An arginine on a surface loop was the most distinctive residue at this site on a flavodoxin from Chloroflexota, offering a charged tip, a greasy stem and an accessible backbone. The design set against it was a 66-residue minibinder. All structures and outcomes here came from a computer model, so they are plausible predictions that no experiment has checked.

Target: MIGLRTCAAEGQCAMQKLLIAYATRAGSTAQVAEFMGKVLREAGLQVDVMPVKQVRDLSGYSGVILGSPIRMGSVLPELIRFVKAHAQTLSRLPLAYFNVNLTLMDDTPEARAIVDSYFNPLRVICAPLRVGAFAGKMDYARLNSLLRFLLARDRDQIPEGDWIDWQAVRQWTLELLPLLQGERTSA

Starting binder: MKNLNKEEKEELLKILRKANKQTLIEFIEFDLYSGDMPEEEKAKMTAEYIAELLIIKRMIKEVEAM

Modelled complex:
């Protein structure tokens, strides 16, 4: 396929740059975002990975991936605010969302329906090309004492562990790649 | 709920245990990511999660005793 991406200017093929931005500053969501960046860089792309609070503007990016952990059945408010503030620009770019959650520690059809609904506040603002939901980590040391007390009675339901499926994250990222590069695959 | 057969009792317990697990997950996620929330709102939401968990756990206990 011969397209505008293969332009005659030998240096112009490096102009495509992707943004991966995420709500919060650290934790499982940040780790997943950094891994996606690594996967895309290994595929030959320029990629910036940063918290949404560090994004100054969207100029210079040809595609955007936005991620968040979950609170109260939704992506974090700071991501919702970011999408609202940049909605016009994001509507003109290839856009994907992801979330990292604890519900997928047990990956059932019911869990998948729950975690998909977490994107609904974003969908009403700016529709994505794709969404992806991934399990995170459960580390009891991060919990306050009240929750540790409550969990002592439910440890069989919510065990400590690392549930991140890095193969699934890699697969989702690579499947997204042609969409983020602006390839026109349908009429 | 006095006249549940064994199959109905087991199915209801599955539903209630799923609700308990998901409510606890939501409470955990709330605790991890509510640093920006005013203290009064955090206290209200914490109380609501605790009340919901107590209701679900009471229902589980009642069904188990049938």
């Amino acid at each position: 396929m011969i397209g505008l991406r293969t332009c005659a200017a030998e240096g112009q093929c490096a102009m495509q740059k992707l943004l991966i931005a995420y709500a919060t500053r650290a934790g499982s969501t940040a780790q997943v975002a950094e891994f996606m960046g690594k996967v895309l860089r290994e595929a030959g792309l320029q990629v910036d990975v940063m918290p949404v609070k560090q994004v100054r503007d969207l100029s210079g990016y040809s595609g955007v991936i936005l991620g968040s952990p979950i609170r109260m059945g939704s992506v974090l408010p700071e991501l919702i605010r970011f999408v609202k503030a940049h909605a016009q620009t994001l509507s003109r770019l290839p856009l994907a969302y992801f979330n990292v959650n604890l519900t997928l520690m047990d990956d059932t059809p019911e869990a998948r329906a729950i975690v998909d609904s977490y994107f609904n506040p974003l969908r009403v603002i700016c529709a994505p090309l794709r969404v992806g939901a991934f399990a995170g980590k459960m580390d009891y040391a991060r919990l306050n004492s009240l929750l540790r007390f409550l969990l002592a009675r439910d440890r069989d339901q919510i065990p400590e562990g690392d549930w991140i499926d890095w193969q699934a994250v890699r697969q989702w990222t690579l499947e997204l790649l042609p969409l983020l590069q602006g390839e026109r695959t349908s009429a | 709920m006095k006249n549940l057969n064994k199959e109905e009792k087991e199915e209801l317990l599955k539903i209630l245990r799923k609700a308990n697990k998901q409510t606890l997950i939501e409470f955990i996620e709330f605790d991890l990511y509510s640093g920006d929330m005013p203290e009064e709102e955090k206290a209200k939401m914490t109380a609501e999660y605790i009340a919901e968990l107590l209701i679900i756990k009471r229902m589980i206990k009642e069904v188990e005793a049938m």

That arginine was the target's Arg71. The binder's first helix ran from the target's Asp106 and Gln157, across a hydrophobic patch formed by Leu102, Met138, Leu143, Leu147, Leu151 and Ile158, to the Arg71 loop. Each round was compared with the baseline, the best design up to then, beginning with the starting binder. Substitutions always refer to the binder, and the residues they contact belong to the target.

With Ile25Met/Phe27Tyr installed in round 1, the design was predicted to be a far inferior binder. Ile25 had rested on Leu102 and Ile158, and Phe27 on Leu147, but the variant had no reliable placement. A floppier methionine or a hydroxyl beside leucines may have suited the greasy patch poorly.

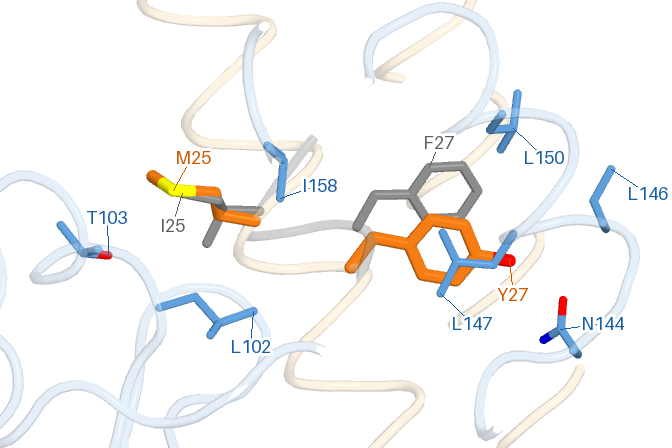
Ile25Met/Phe27Tyr near Leu102, Leu147 and Ile158, with old side chains gray, new ones orange and target residues blue. In every panel, a dashed line is a polar contact in that particular model; the text follows the consensus of the predictions, so the two can differ.

In round 2, the Gln22Tyr/Leu24Met/Phe30Asp/Asp36Gln variant's engagement with the target likely faded sharply, and its position became uncertain. Gln22 had hydrogen-bonded to Thr103 and Tyr118, Leu24 had touched Leu151 and Ile158, Phe30 had covered Arg71 and Met72, and Asp36 had formed a salt bridge with Arg71. With so much disturbed, no single substitution could be blamed.

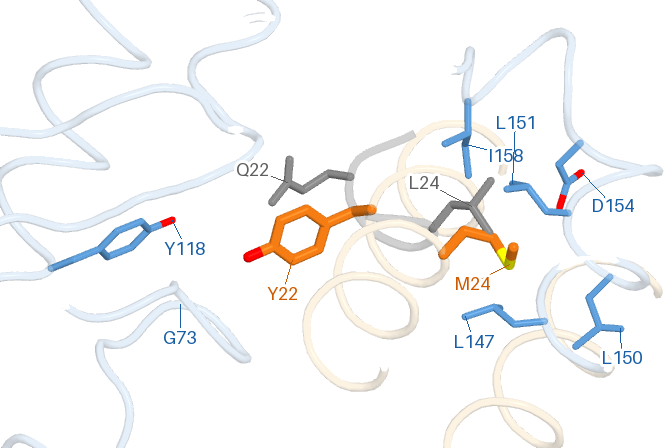
Leu24Met and Gln22Tyr with the target's Tyr118, Leu151, Asp154 and Ile158.

In terms of predicted binding, round 3's Asn20Asp/Ser34Gly was a long step backward, with no trustworthy arrangement of the complex. Asn20 had hydrogen-bonded to Asp154 and Gln157, while Ser34 had only grazed Arg71. Glycine may have loosened the loop after the first helix, though the old contacts did not establish a cause.

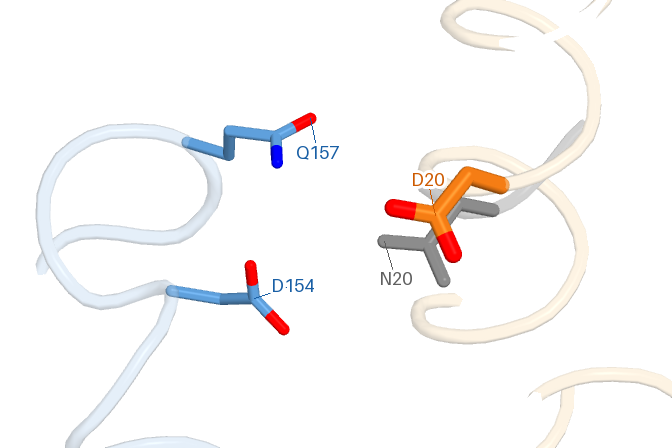
Asn20Asp beside the target's Asp154 and Gln157.

On a quick pass, Phe30Pro/Met45Leu in round 4 seemed to hurt modelled binding badly. Both original residues had leaned on Met72, and Phe30 on Arg71 too, but the variant could not be placed with confidence. Proline lacks a backbone NH and may have distorted the end of the helix.

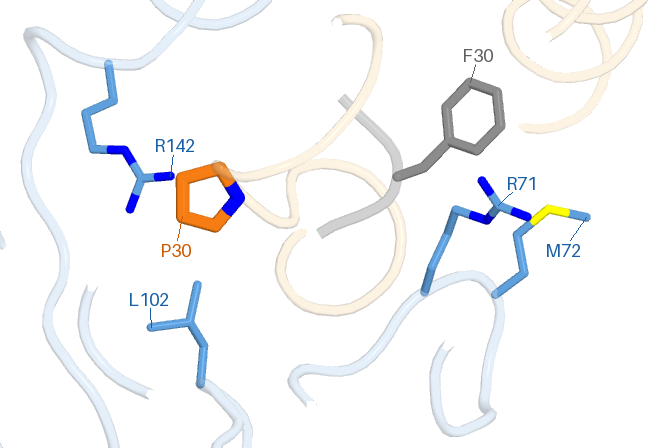
Phe30Pro laid onto the baseline's pose, near the target's Arg71 and Met72.

What round 5's Lys21Ser/Tyr33Trp did to computed binding was reduce it greatly, leaving no dependable pose. Lys21 had paired with Asp106, a salt bridge that serine cannot make. Tyr33 had fitted against Pro69, Arg71 and Leu76, where tryptophan may have been too bulky. Either could have been responsible.

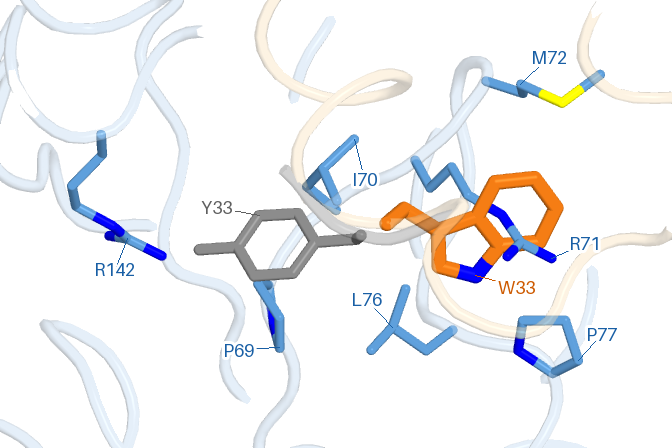
Tyr33Trp laid onto the baseline's pose, among the target's Pro69, Arg71 and Leu76.

With Leu32Phe/Tyr33Asn in place in round 6, the design was expected to be a superior binder. Phe32 kept the leucine's contacts with Arg142 and Leu143, reached Met138, and added a hydrogen bond from its backbone to Arg142. Asn33 gave up packing on Arg71 and Leu76, but retained Pro69 and the backbone bond to Arg71, and gained a hydrogen bond to Ile70's backbone. A small amide plausibly suited the loop's exposed peptide groups. Both substitutions entered the baseline.

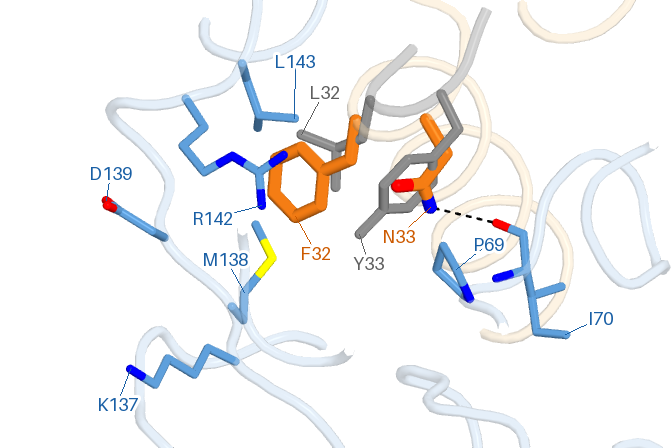
Tyr33Asn and Leu32Phe with the target's Pro69, Ile70, Met138, Arg142 and Leu143.

The engagement of round 7's Leu24Met/Asp31Glu/Ser34Ala/Met45Gln variant likely remained steady. Met24 stayed on the hydrophobic patch, exchanging Asp154 for Leu150. Glu31 still bonded to Asn144, though it lost that residue's backbone and the Leu143 contact. Ala34 brushed Arg71 as serine had, and Gln45 still lay on Met72. These near-equivalent replacements were not carried forward.

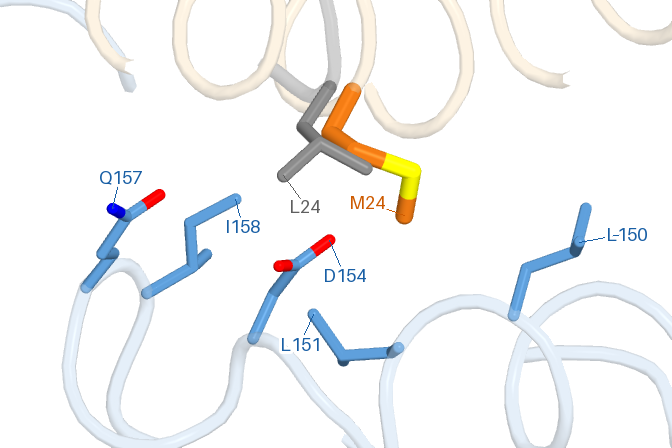
Leu24Met against the target's Leu150, Leu151 and Ile158.

For predicted binding, Asn20Asp/Phe27Leu/Asp31Asn/Phe32Leu in round 8 was neither a gain nor a loss, so the baseline stood. Asp20 sat near the like-charged Asp154 but bonded to Gln157, and Leu27 touched Leu151 as well as Leu147. Asn31 lost the bonds to Asn144, and Leu32 lost Met138 and the backbone bond to Arg142. This cast suspicion on the glycine in round 3 and hinted that Asn33 had mattered more in round 6, although compensating effects could have masked real costs.

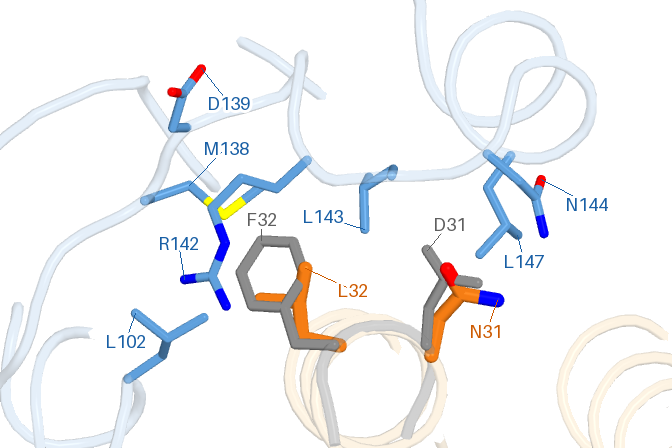
Phe32Leu and Asp31Asn near the target's Met138, Arg142, Leu143 and Asn144.

At a glance, round 9's Ile28Leu/Glu29Asp/Phe30Asp/Lys57Glu seemed to damage predicted binding severely, and no convincing complex emerged. Ile28 had sat centrally among Leu102, Met138, Leu143 and Leu151, and Glu29 had reached Leu102's backbone, perhaps too far for aspartate. Asp30 removed the ring that covered Met72, while Glu57 put an acid where lysine had paired with Asp154.

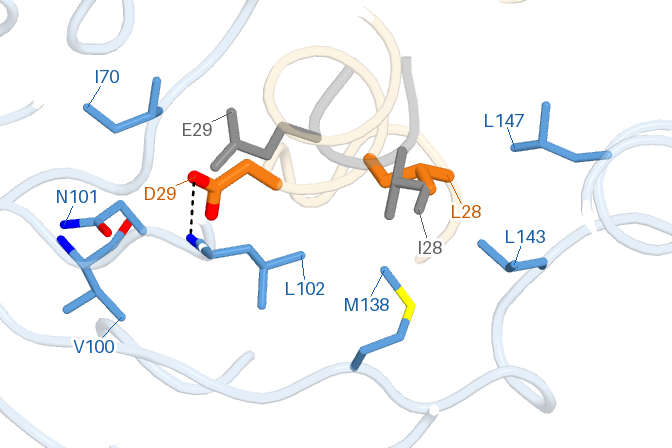
Ile28Leu and Glu29Asp with the target's Ile70, Leu102, Met138 and Leu143.

What Gln22Arg/Phe30Ala/Asn33Asp/Ser34Arg did in round 10 was cut modelled binding steeply. Arg22 lost the hydrogen bonds to Thr103 and Tyr118, and Ala30 no longer reached Met72. Asp33 traded its bonds with Ile70 and Arg71 for the target's Thr24, Arg25 and Ala26, with Arg34 also drifting toward Arg25. The binder's Ile28 came away from Leu102 and Leu151, suggesting that the helix had shifted at the expense of central packing.

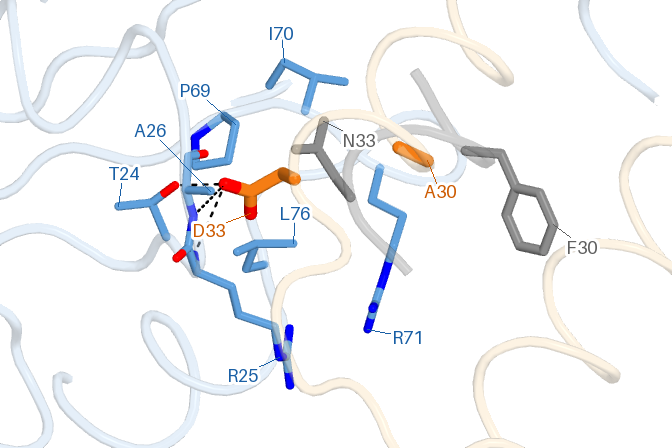
Asn33Asp and Phe30Ala near the target's Thr24, Arg25, Ala26, Pro69 and Arg71.

With Lys14His/Asn20Ala installed in round 11, the model predicted an equivalent binder, and the baseline was unchanged. Neither lysine nor histidine at position 14 touched the target consistently. Asn20 had by then only skimmed Asp154 and Gln157, so alanine apparently had little to lose.

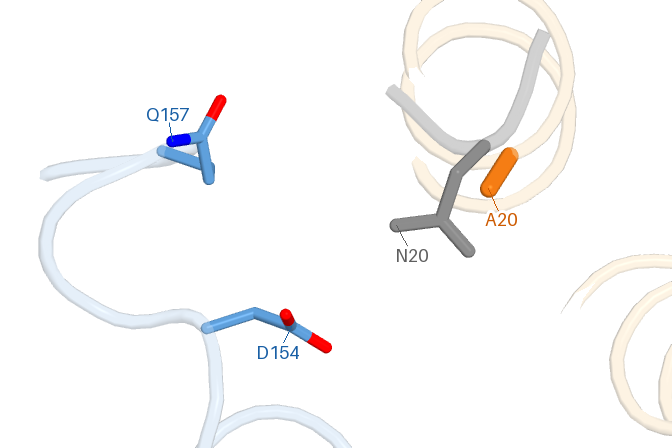
Asn20Ala near the target's Asp154 and Gln157.

In round 12, the Asp36Glu/Met37Asn variant's hold on the target likely weakened. Glu36 kept the charge but lost the salt bridge to Arg71, and Asn37 only grazed the arginine that methionine had packed against. The binder's Ser34 picked up a hydrogen bond to Arg71, but Asn33 lost its own. Reach and packing seemed to matter here as well as charge.

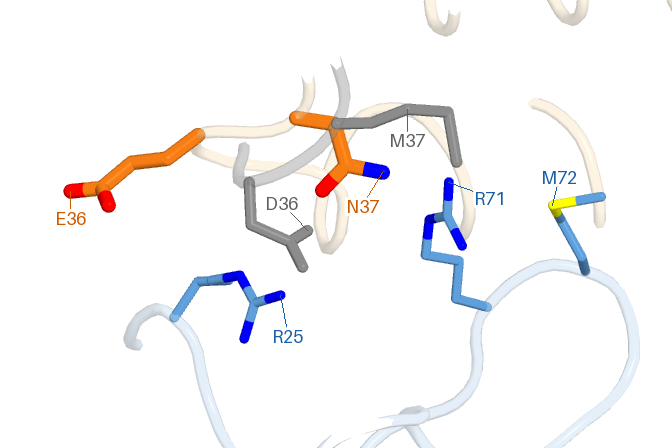
Met37Asn and Asp36Glu with the target's Arg25, Arg71 and Met72.

In terms of expected binding, Lys18Phe/Phe27Ile/Phe30Leu/Glu48Lys in round 13 was an improvement. Lys18 had made no lasting contact, whereas Phe18 lay against Glu110 and Ile114. Ile27 kept Leu147, Leu30 kept Arg71 and Met72, and position 48 remained out of contact. The binder's Lys21 also gained Met105. The added hydrophobic contact at 18 was an attractive explanation, though it was never tested alone. All four substitutions joined the baseline.

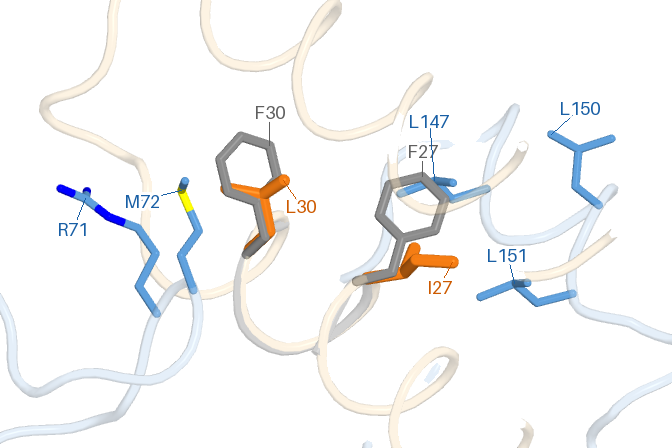
Phe30Leu and Phe27Ile against the target's Arg71, Met72 and Leu147.

A first look at round 14's Asn20Thr/Glu29Asp/Asn33Asp/Asp36Gln suggested heavy harm to predicted binding. Thr20 lost a hydrogen bond to Gln157, and the shorter Asp29 lost the one to Leu102's backbone. Asp33 formed salt bridges with the target's Arg25 and Arg71 but abandoned the bonds to Ile70 and Arg71, while Gln36 forfeited its salt bridge. The new charge pairs apparently could not make up for the lost anchoring.

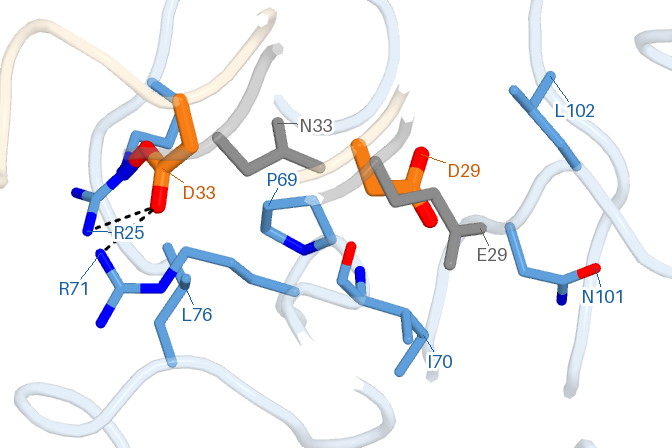
Asn33Asp and Glu29Asp near the target's Arg25, Ile70, Arg71 and Leu102.

What round 15's Met45Gln/Ile50Phe did to computed binding was essentially nothing, and it was set aside. Gln45 again preserved the Met72 contact. Phe50 packed on Leu147, Leu150 and Leu151, where isoleucine had made only glancing contact. The contacts did not explain why the extra packing brought no gain.

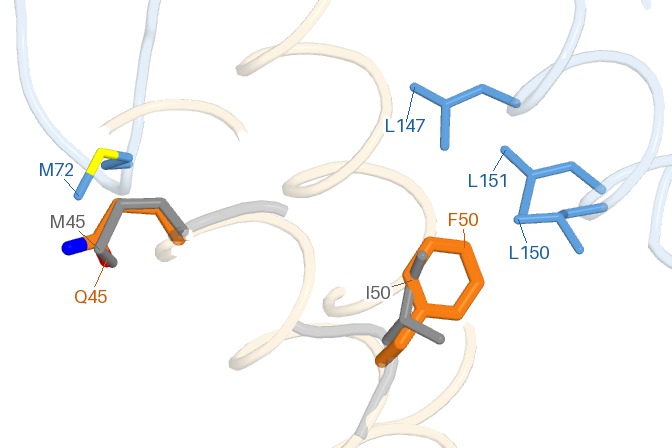
Ile50Phe and Met45Gln with the target's Met72, Leu147, Leu150 and Leu151.

With Asp31Ser/Phe32Ser/Asp36Asn/Lys57Arg introduced in round 16, the design was predicted to be a much poorer binder, without a credible pose. Asp31 had bonded to Asn144 and Phe32 had covered Met138, Arg142 and Leu143, a surface serine was probably too small and polar to fill. Asn36 removed the charge facing Arg71, while Arg57 at least kept the one facing Asp154.

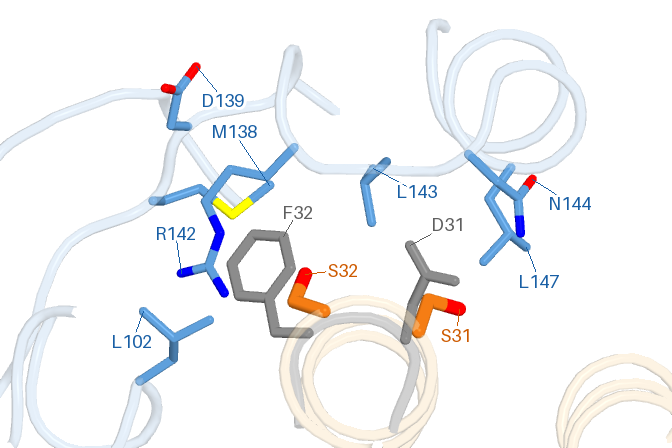
Phe32Ser and Asp31Ser laid onto the baseline's pose, near the target's Met138, Leu143 and Asn144.

The best design overall came from round 13 and carried Lys18Phe/Phe27Ile/Phe30Leu/Leu32Phe/Tyr33Asn/Glu48Lys. It was predicted to bind better than the start, with a confidently modelled interface.

Final binder: MKNLNKEEKEELLKILRFANKQTLIEIIELDFNSGDMPEEEKAKMTAKYIAELLIIKRMIKEVEAM

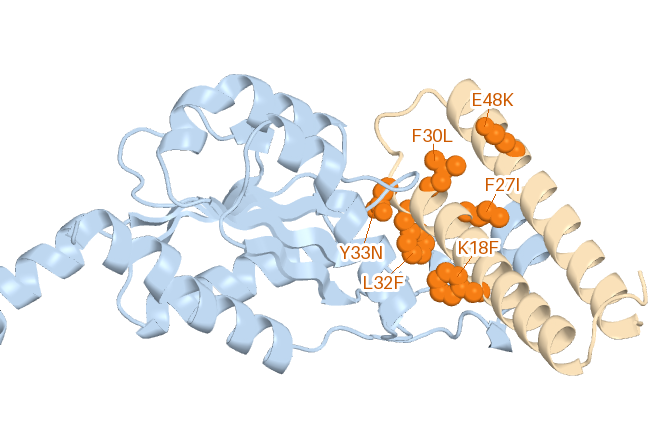
The whole final complex, with the target pale blue, the binder pale orange and side chains that differ from the start as orange spheres.

The predictions favored a hydrophobic helix face on the target's leucine-rich patch, centered on the binder's Ile25 and Ile28. Leucine or methionine served at 24, phenylalanine, leucine or isoleucine at 27, and phenylalanine or leucine at 30 and 32. Phe18 extended this face to the target's Ile114.

Around it, the favored designs had polar groups of the right reach: Gln22 for Thr103 and Tyr118, Glu29 for Leu102's backbone, and a neutral Asn33 for the Ile70 and Arg71 loop. Asp36 and Met37 met Arg71's charge and stem, while Lys21 and Lys57 paired with Asp106 and Asp154. Binder positions 14, 20, 31 and 45 tolerated some variation.

The substitutions to avoid, with the caveat that each came in combination, were small, charged or helix-breaking residues at 30, serine at 32, aspartate at 29 or 33, tryptophan at 33, glycine at 34, and the replacements tried for Gln22 and Asp36.